Interviewer: The target is a retrotransposon gag domain-containing protein from Araneoidea.

Target sequence: MEIFNPPGVMNFSSGNVAESWKRWLQKFNNFLILSEKYRKPDATKIAMLLNFLGDEGVSIYKTFKFQENSETFPSVITKFEEYCILCKNVVFERFKFFSCSQQEGQSVDVYLTQLKTLAASCEFGDQEESLIRDRVVLGVHNRTL

Starting minibinder: SELLKVFEIRLVNLVRLIGELAPDASEEDVEEAIEEIRRARSYREAERKLIAFGKRFIKDPRLAEILLREEARRIKRELERLARGQ

In silico complex, binder last:
């Protein structure tokens, strides 16, 4: 009964913030259910959320803007979800793309598909096709050298 | 400011990811860069510390600088948009 495993501090500086948020939030919601706190007023649940999130979460929360009288527990959760989506690691995906070369025995078609897959997460915009073409040329060129 | 603190959280995340990519970056190198970014007093200072770390440990330093500068500026813009409620 009194044995609850509250969630640990959420690490917003981790590698995959969106995945970490989902796992952390599941633990927090389970804690609310097991501790019978899910019925508490939203202000209380928000205070509990911030207390368990830790200092990074509090700093992030302080940047949120809410429309008049719209700060509810679900709306705070939605703001954190929106924040965590923005934490996607575009630069990391770009480093993977620029490091990708054709493997031994790999066809050009499979290599091209691999590059297109990586580029989809890179937010290259209008330059995506030209960057893919350049990588195919560089990848094949490096193999002959 | 609170926006600067959140910006620094985002840059610390990038330092940790670079550390995972770059086998030559020790845990001490990563923690030093994190501390430098957390002490930064401006967006420009935090950006400079991130770029310096990336250039040391990423294979192509020119590419590292270009991509990290662009990403830091993208993060700043997105945080400013969130702060305006957009």

Designer: All structures and outcomes here are computed, not measured, and real binding may differ.

Interviewer: Is the binder's Leu63Phe + Glu70Phe a gain, a loss or neutral?

Designer: A predicted loss. Leu63, in the binder's fourth helix, rests against target Phe98, while Glu70 grazes target Arg94. Neither phenylalanine finds a lasting contact, so the added bulk seems to buy nothing.

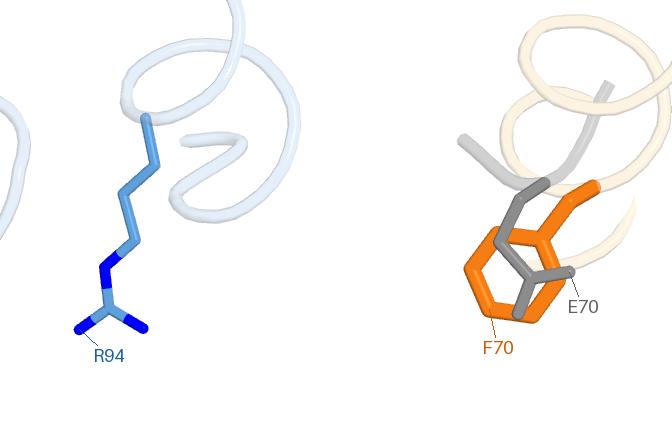
Glu70Phe near target Arg94, with old side chains gray, new ones orange and target residues blue. In every panel, a dashed line is a polar contact in that particular model; a bond that most other predictions lack is treated as absent in the text.

Interviewer: Would Ile9Leu + Ala83Gly loosen the binder's hold?

Designer: Yes, greatly, in the prediction, and no reliable pose emerges. Ile9, in the first helix, sits against target Phe12, Glu56 and Ile60, whereas Ala83 only brushes the target. Isoleucine's branching may suit that site, though glycine could also weaken a helix.

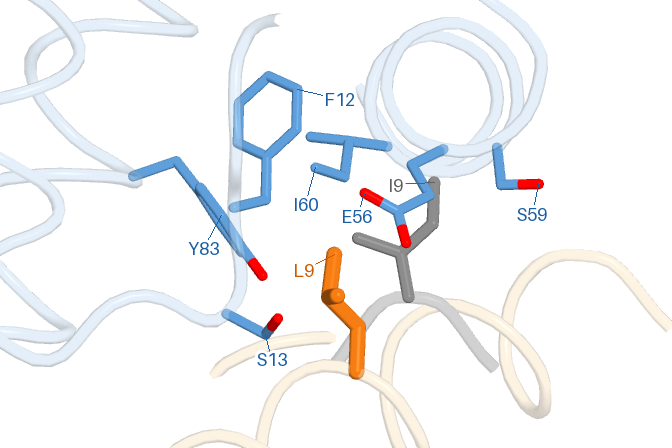
Ile9Leu among target Phe12, Glu56 and Ile60.

Interviewer: Would ordering Leu17Gly + Arg48Glu give me a better binder?

Designer: Yes, a better one as modelled, and it becomes the incumbent. Leu17 lies against target Gly15 and Asn89; glycine just skims target Phe92. Binder Leu14 and Ile18 now meet Phe92, and binder Asn13 hydrogen-bonds to target Asn89. Removing bulk may let the first helix resettle. Position 48 stays clear of the target, but its share is unknown.

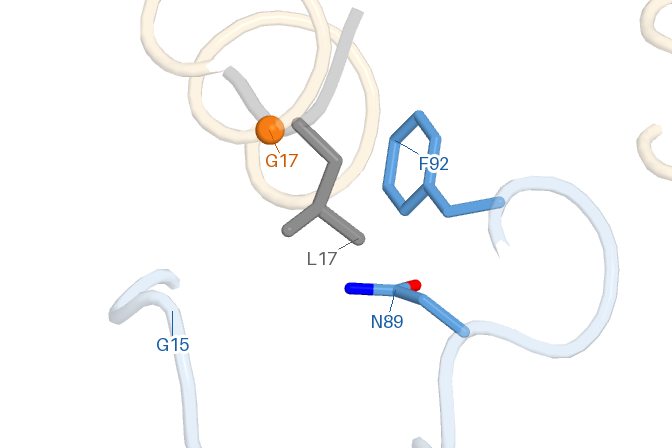
Leu17Gly near target Gly15, Asn89 and Phe92.

Interviewer: How would you label Glu2Ala + Arg10Leu?

Designer: A large predicted loss. Alanine gives up Glu2's contact with target Lys62. Leucine keeps Arg10's packing against target Tyr83 and Cys87, but cannot hydrogen-bond to the backbone of target Leu86. Binder Asn13 also loses hydrogen bonds, so there are several possible causes.

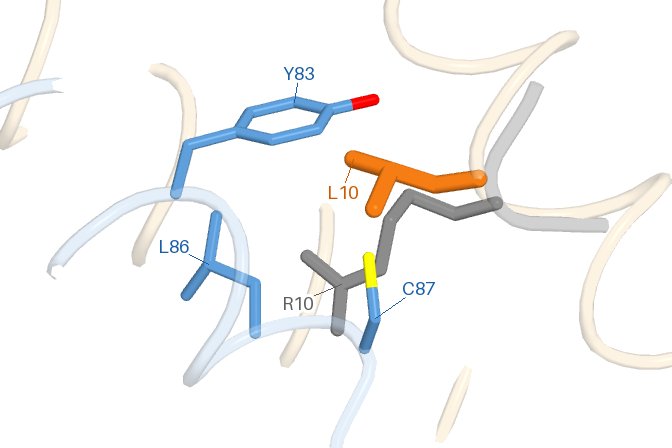
Arg10Leu beside target Tyr83, Leu86 and Cys87.

Interviewer: Do you expect Val6Tyr + Leu14Met to weaken the grip?

Designer: Yes, I expect a much weaker one, with no trustworthy placement. Val6 nestles against target Ser59, Ile60 and Tyr83, where tyrosine may be too large. Leu14, which touches target Phe92, changes too, so that remains an inference.

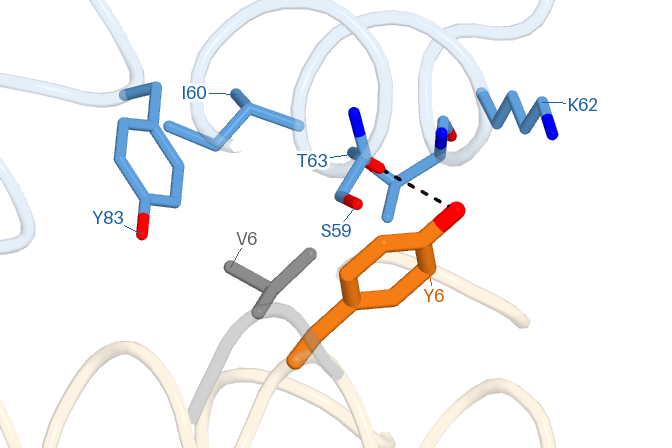
Val6Tyr among target Ser59, Ile60 and Tyr83.

Interviewer: Would Val12Ile + Asn13Arg be a better binder to order?

Designer: No, it is predicted to be far worse. Isoleucine retains little of Val12's contact with target Ser13. Arginine keeps Asn13's hydrogen bonds to target Ser14 and Asn89, adding others to the backbones of target Gly15 and Cys87. However, binder Ile9 leaves target Ile60, and binder Arg38 loses its salt bridge to target Glu56. Accommodating the long side chain may disturb its neighbours.

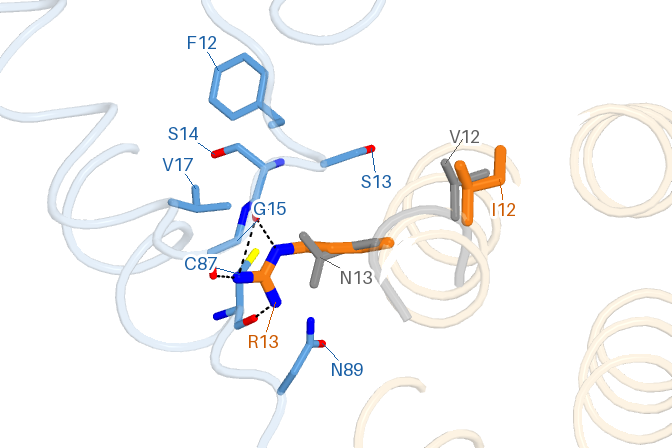
Val12Ile + Asn13Arg near target Ser13, Ser14, Gly15, Cys87 and Asn89.

Interviewer: Gain, loss or neutral for Leu21Ala + Ala83Gln?

Designer: A computed loss. Leu21 reaches from a binder loop to target Phe92, which alanine scarcely touches, and binder Leu14 loses that ring too. Gln83 remains peripheral. Thinner hydrophobic cover is a plausible cause.

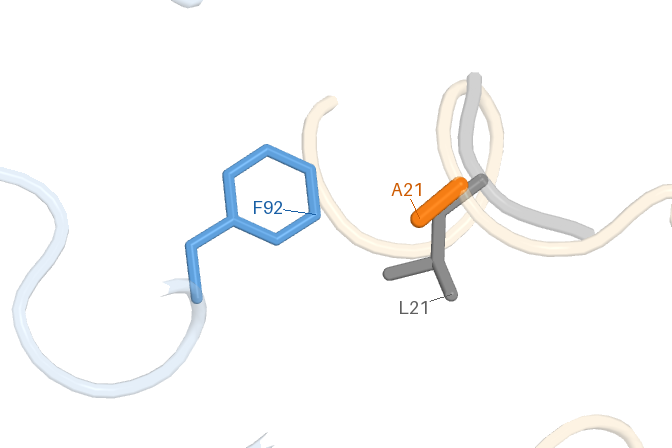
Leu21Ala beside target Phe92.

Interviewer: Would Asn13Lys + Leu68Glu loosen the hold?

Designer: Yes, sharply, according to the model, which cannot place it confidently. Lysine replaces the compact hydrogen bonder at target Ser14 and Asn89. Glutamate puts a charge where Leu68 meets hydrophobic target Val91 and Phe95. Either could be costly.

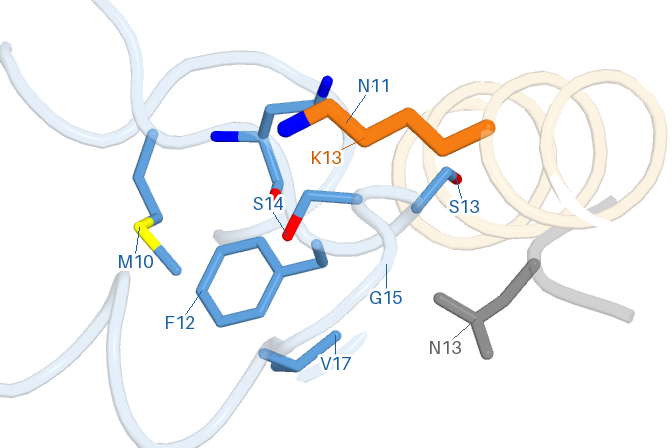
Asn13Lys, laid onto the incumbent's pose, near target Ser13, Ser14 and Gly15.

Interviewer: Would ordering Leu14Asp + Leu82Asn improve on the incumbent?

Designer: No, it is expected to bind far worse. Position 14 moves from target Phe92 to target Val91, a poor partner for a carboxylate, and binder Asn13 loses its bonds to target Ser14 and Asn89. Asn82 also drops leucine's faint contact with target Leu86.

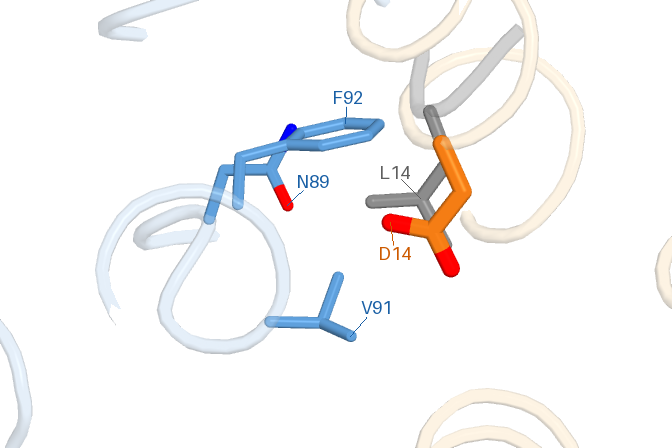
Leu14Asp near target Asn89, Val91 and Phe92.

Interviewer: What label does Ile18Ser + Leu82Phe get?

Designer: A predicted gain, making it the incumbent. In the binder's loop, serine keeps isoleucine's contact with target Phe92. In the fourth helix, Phe82 settles against target Leu86, which leucine only grazes. The larger ring may fill that space better, though neither swap is seen alone.

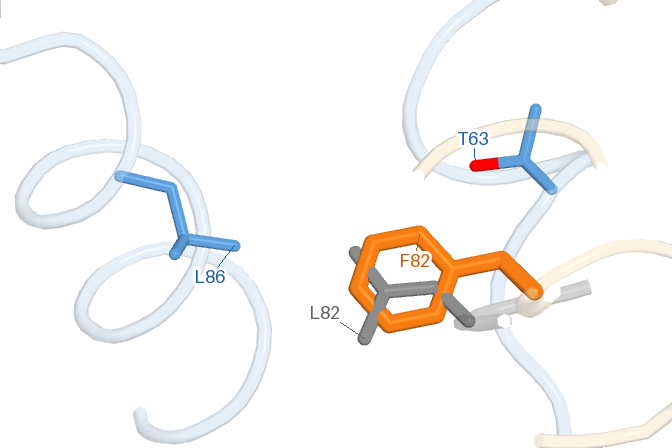
Leu82Phe near target Thr63 and Leu86.

Interviewer: Should I expect a looser hold from Leu14Thr + Lys59Pro?

Designer: No, the modelled hold is about unchanged, so the incumbent stays. Position 14 trades packing against target Phe92 for a backbone hydrogen bond to target Asn89, perhaps an even exchange. Loop residue 59 goes from no lasting contact to brushing target Phe95.

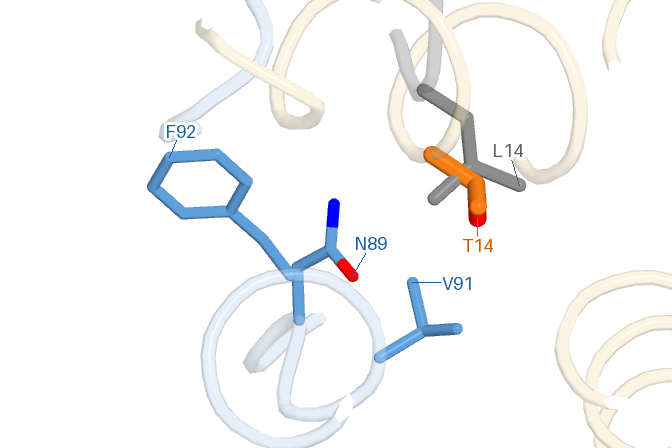
Leu14Thr near target Asn89, Val91 and Phe92.

Interviewer: Would ordering Val6Pro + Asn13Gln get me something better?

Designer: No, something far worse in the prediction, without a dependable pose. Proline may distort the first helix where Val6 meets target Ile60 and Tyr83. Glutamine may be too long to reproduce Asn13's current hydrogen bonds to the backbones of target Gly15 and Cys87.

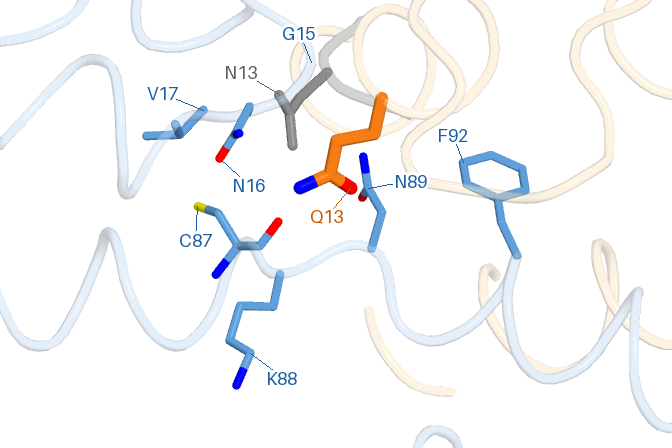
Asn13Gln, laid onto the incumbent's pose, near target Gly15, Val17, Cys87 and Asn89.

Interviewer: How do you classify Arg10Trp + Leu67Val?

Designer: As a large computed loss. Tryptophan lies against target Tyr83, Leu86 and Cys87 without arginine's hydrogen bond. In the fourth helix, Leu67 spans target Phe95 and Phe98; the shorter valine keeps Phe95 and meets target Val91, but misses Phe98.

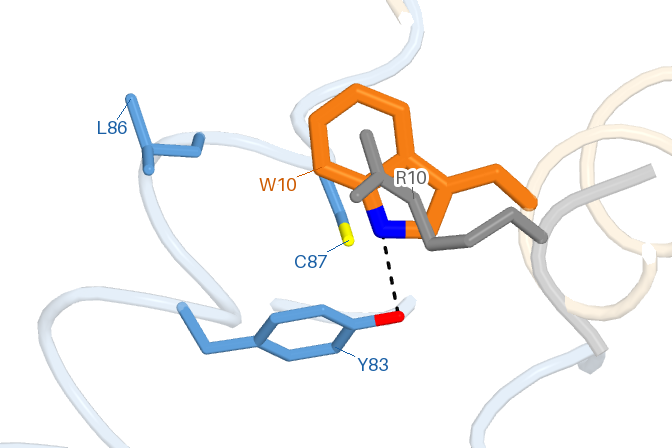
Arg10Trp beside target Tyr83, Leu86 and Cys87.

Interviewer: Would Leu21Lys + Leu67Val slacken the grip?

Designer: Yes, greatly, as predicted. Lysine keeps Leu21's contacts with target Phe92 and Phe95 but brings a charge to them. Valine again misses target Phe98, and binder Ile9 loses target Phe12 and Ile60. Two steep drops sharing Leu67Val make it a suspect, though it never appears alone.

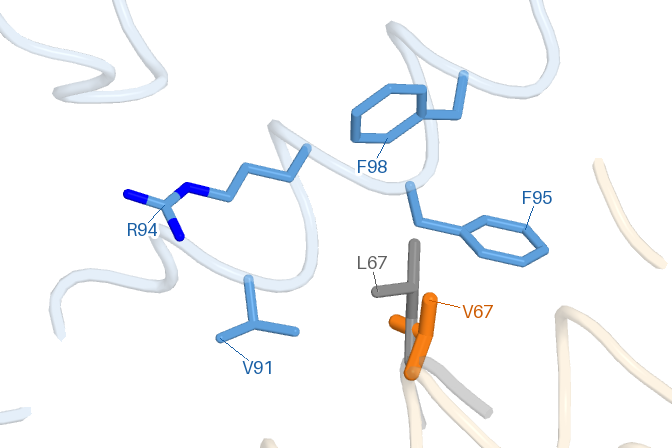
Leu67Val near target Val91, Phe95 and Phe98.

Interviewer: Is Asn13Gly + Leu14Phe a better binder to order?

Designer: No, a worse one by prediction. Phe14 extends leucine's contact with target Phe92 to target Val91 and Phe95. Glycine, however, forfeits Asn13's hydrogen bonds, and the extra packing apparently cannot compensate.

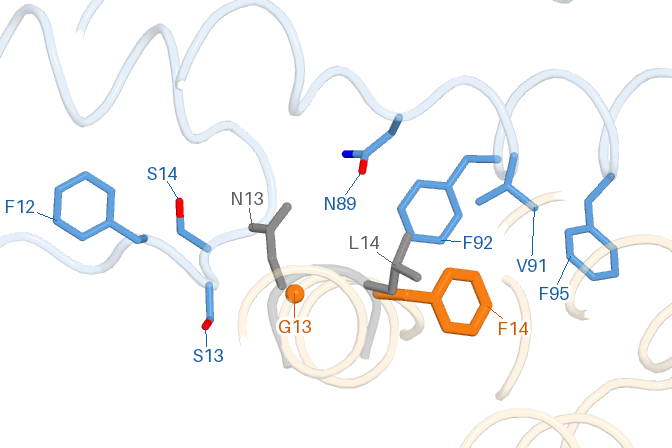
Asn13Gly + Leu14Phe near target Ser13, Ser14, Val91, Phe92 and Phe95.

Interviewer: Is Arg10Ser + Leu63Lys a gain, a loss or neutral?

Designer: Predicted neutral, so the incumbent stays. Serine loses arginine's hydrogen bond and hardly reaches target Tyr83 and Cys87. Lys63 keeps target Phe95 but loses target Phe98. New hydrogen bonds from binder Asn13 to the backbones of target Asn16 and Val17 may compensate. Losing arginine's bond alone therefore seems not to explain the leucine and tryptophan results.

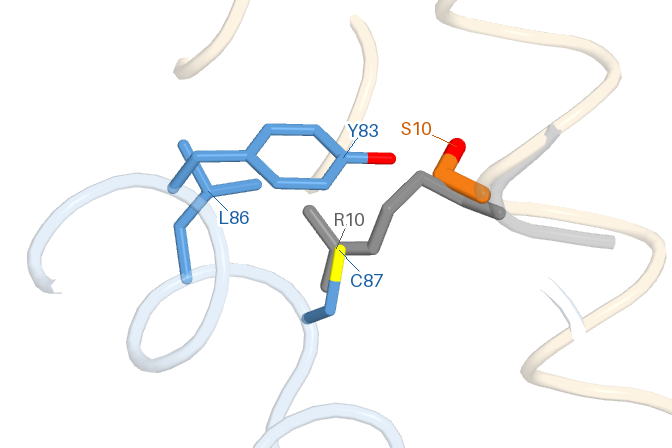
Arg10Ser beside target Tyr83, Leu86 and Cys87.

Interviewer: Which candidate is best overall?

Designer: The one carrying Leu17Gly + Arg48Glu + Ile18Ser + Leu82Phe. It is predicted to bind far better than the start, with a confidently modelled interface.

Final sequence: SELLKVFEIRLVNLVRGSGELAPDASEEDVEEAIEEIRRARSYREAEEKLIAFGKRFIKDPRLAEILLREEARRIKRELERFARGQ

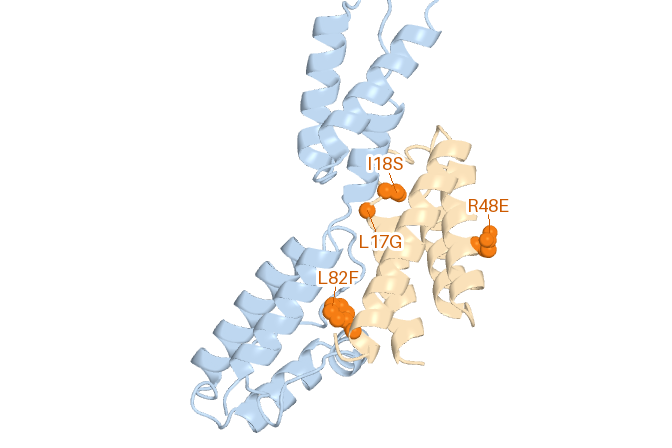
The final complex, with the target pale blue, the binder pale orange and side chains that differ from the start as orange spheres.

Interviewer: What does this target want from a binder?

Designer: The predictions favor compact hydrophobic side chains on the binder's first helix, Val6 and Ile9, against the target surface around Ile60. They favor asparagine at binder position 13, bonding to the target backbone at Gly15 and Cys87; every candidate replacing it fares worse.

They also favor leucines at binder positions 21, 67 and 68 over target Phe92, Phe95 and Phe98. Small residues at binder 17 and 18 and phenylalanine at 82, facing target Leu86, accompany the gains. Binder positions 10, 14 and 63 tolerate some changes but apparently not others.

The predictions argue against bulk or proline at binder position 6, longer side chains at 13, shortening 21 or 67, and charge at 14, 21 or 68. Because the swaps come in pairs, each of these preferences is an inference.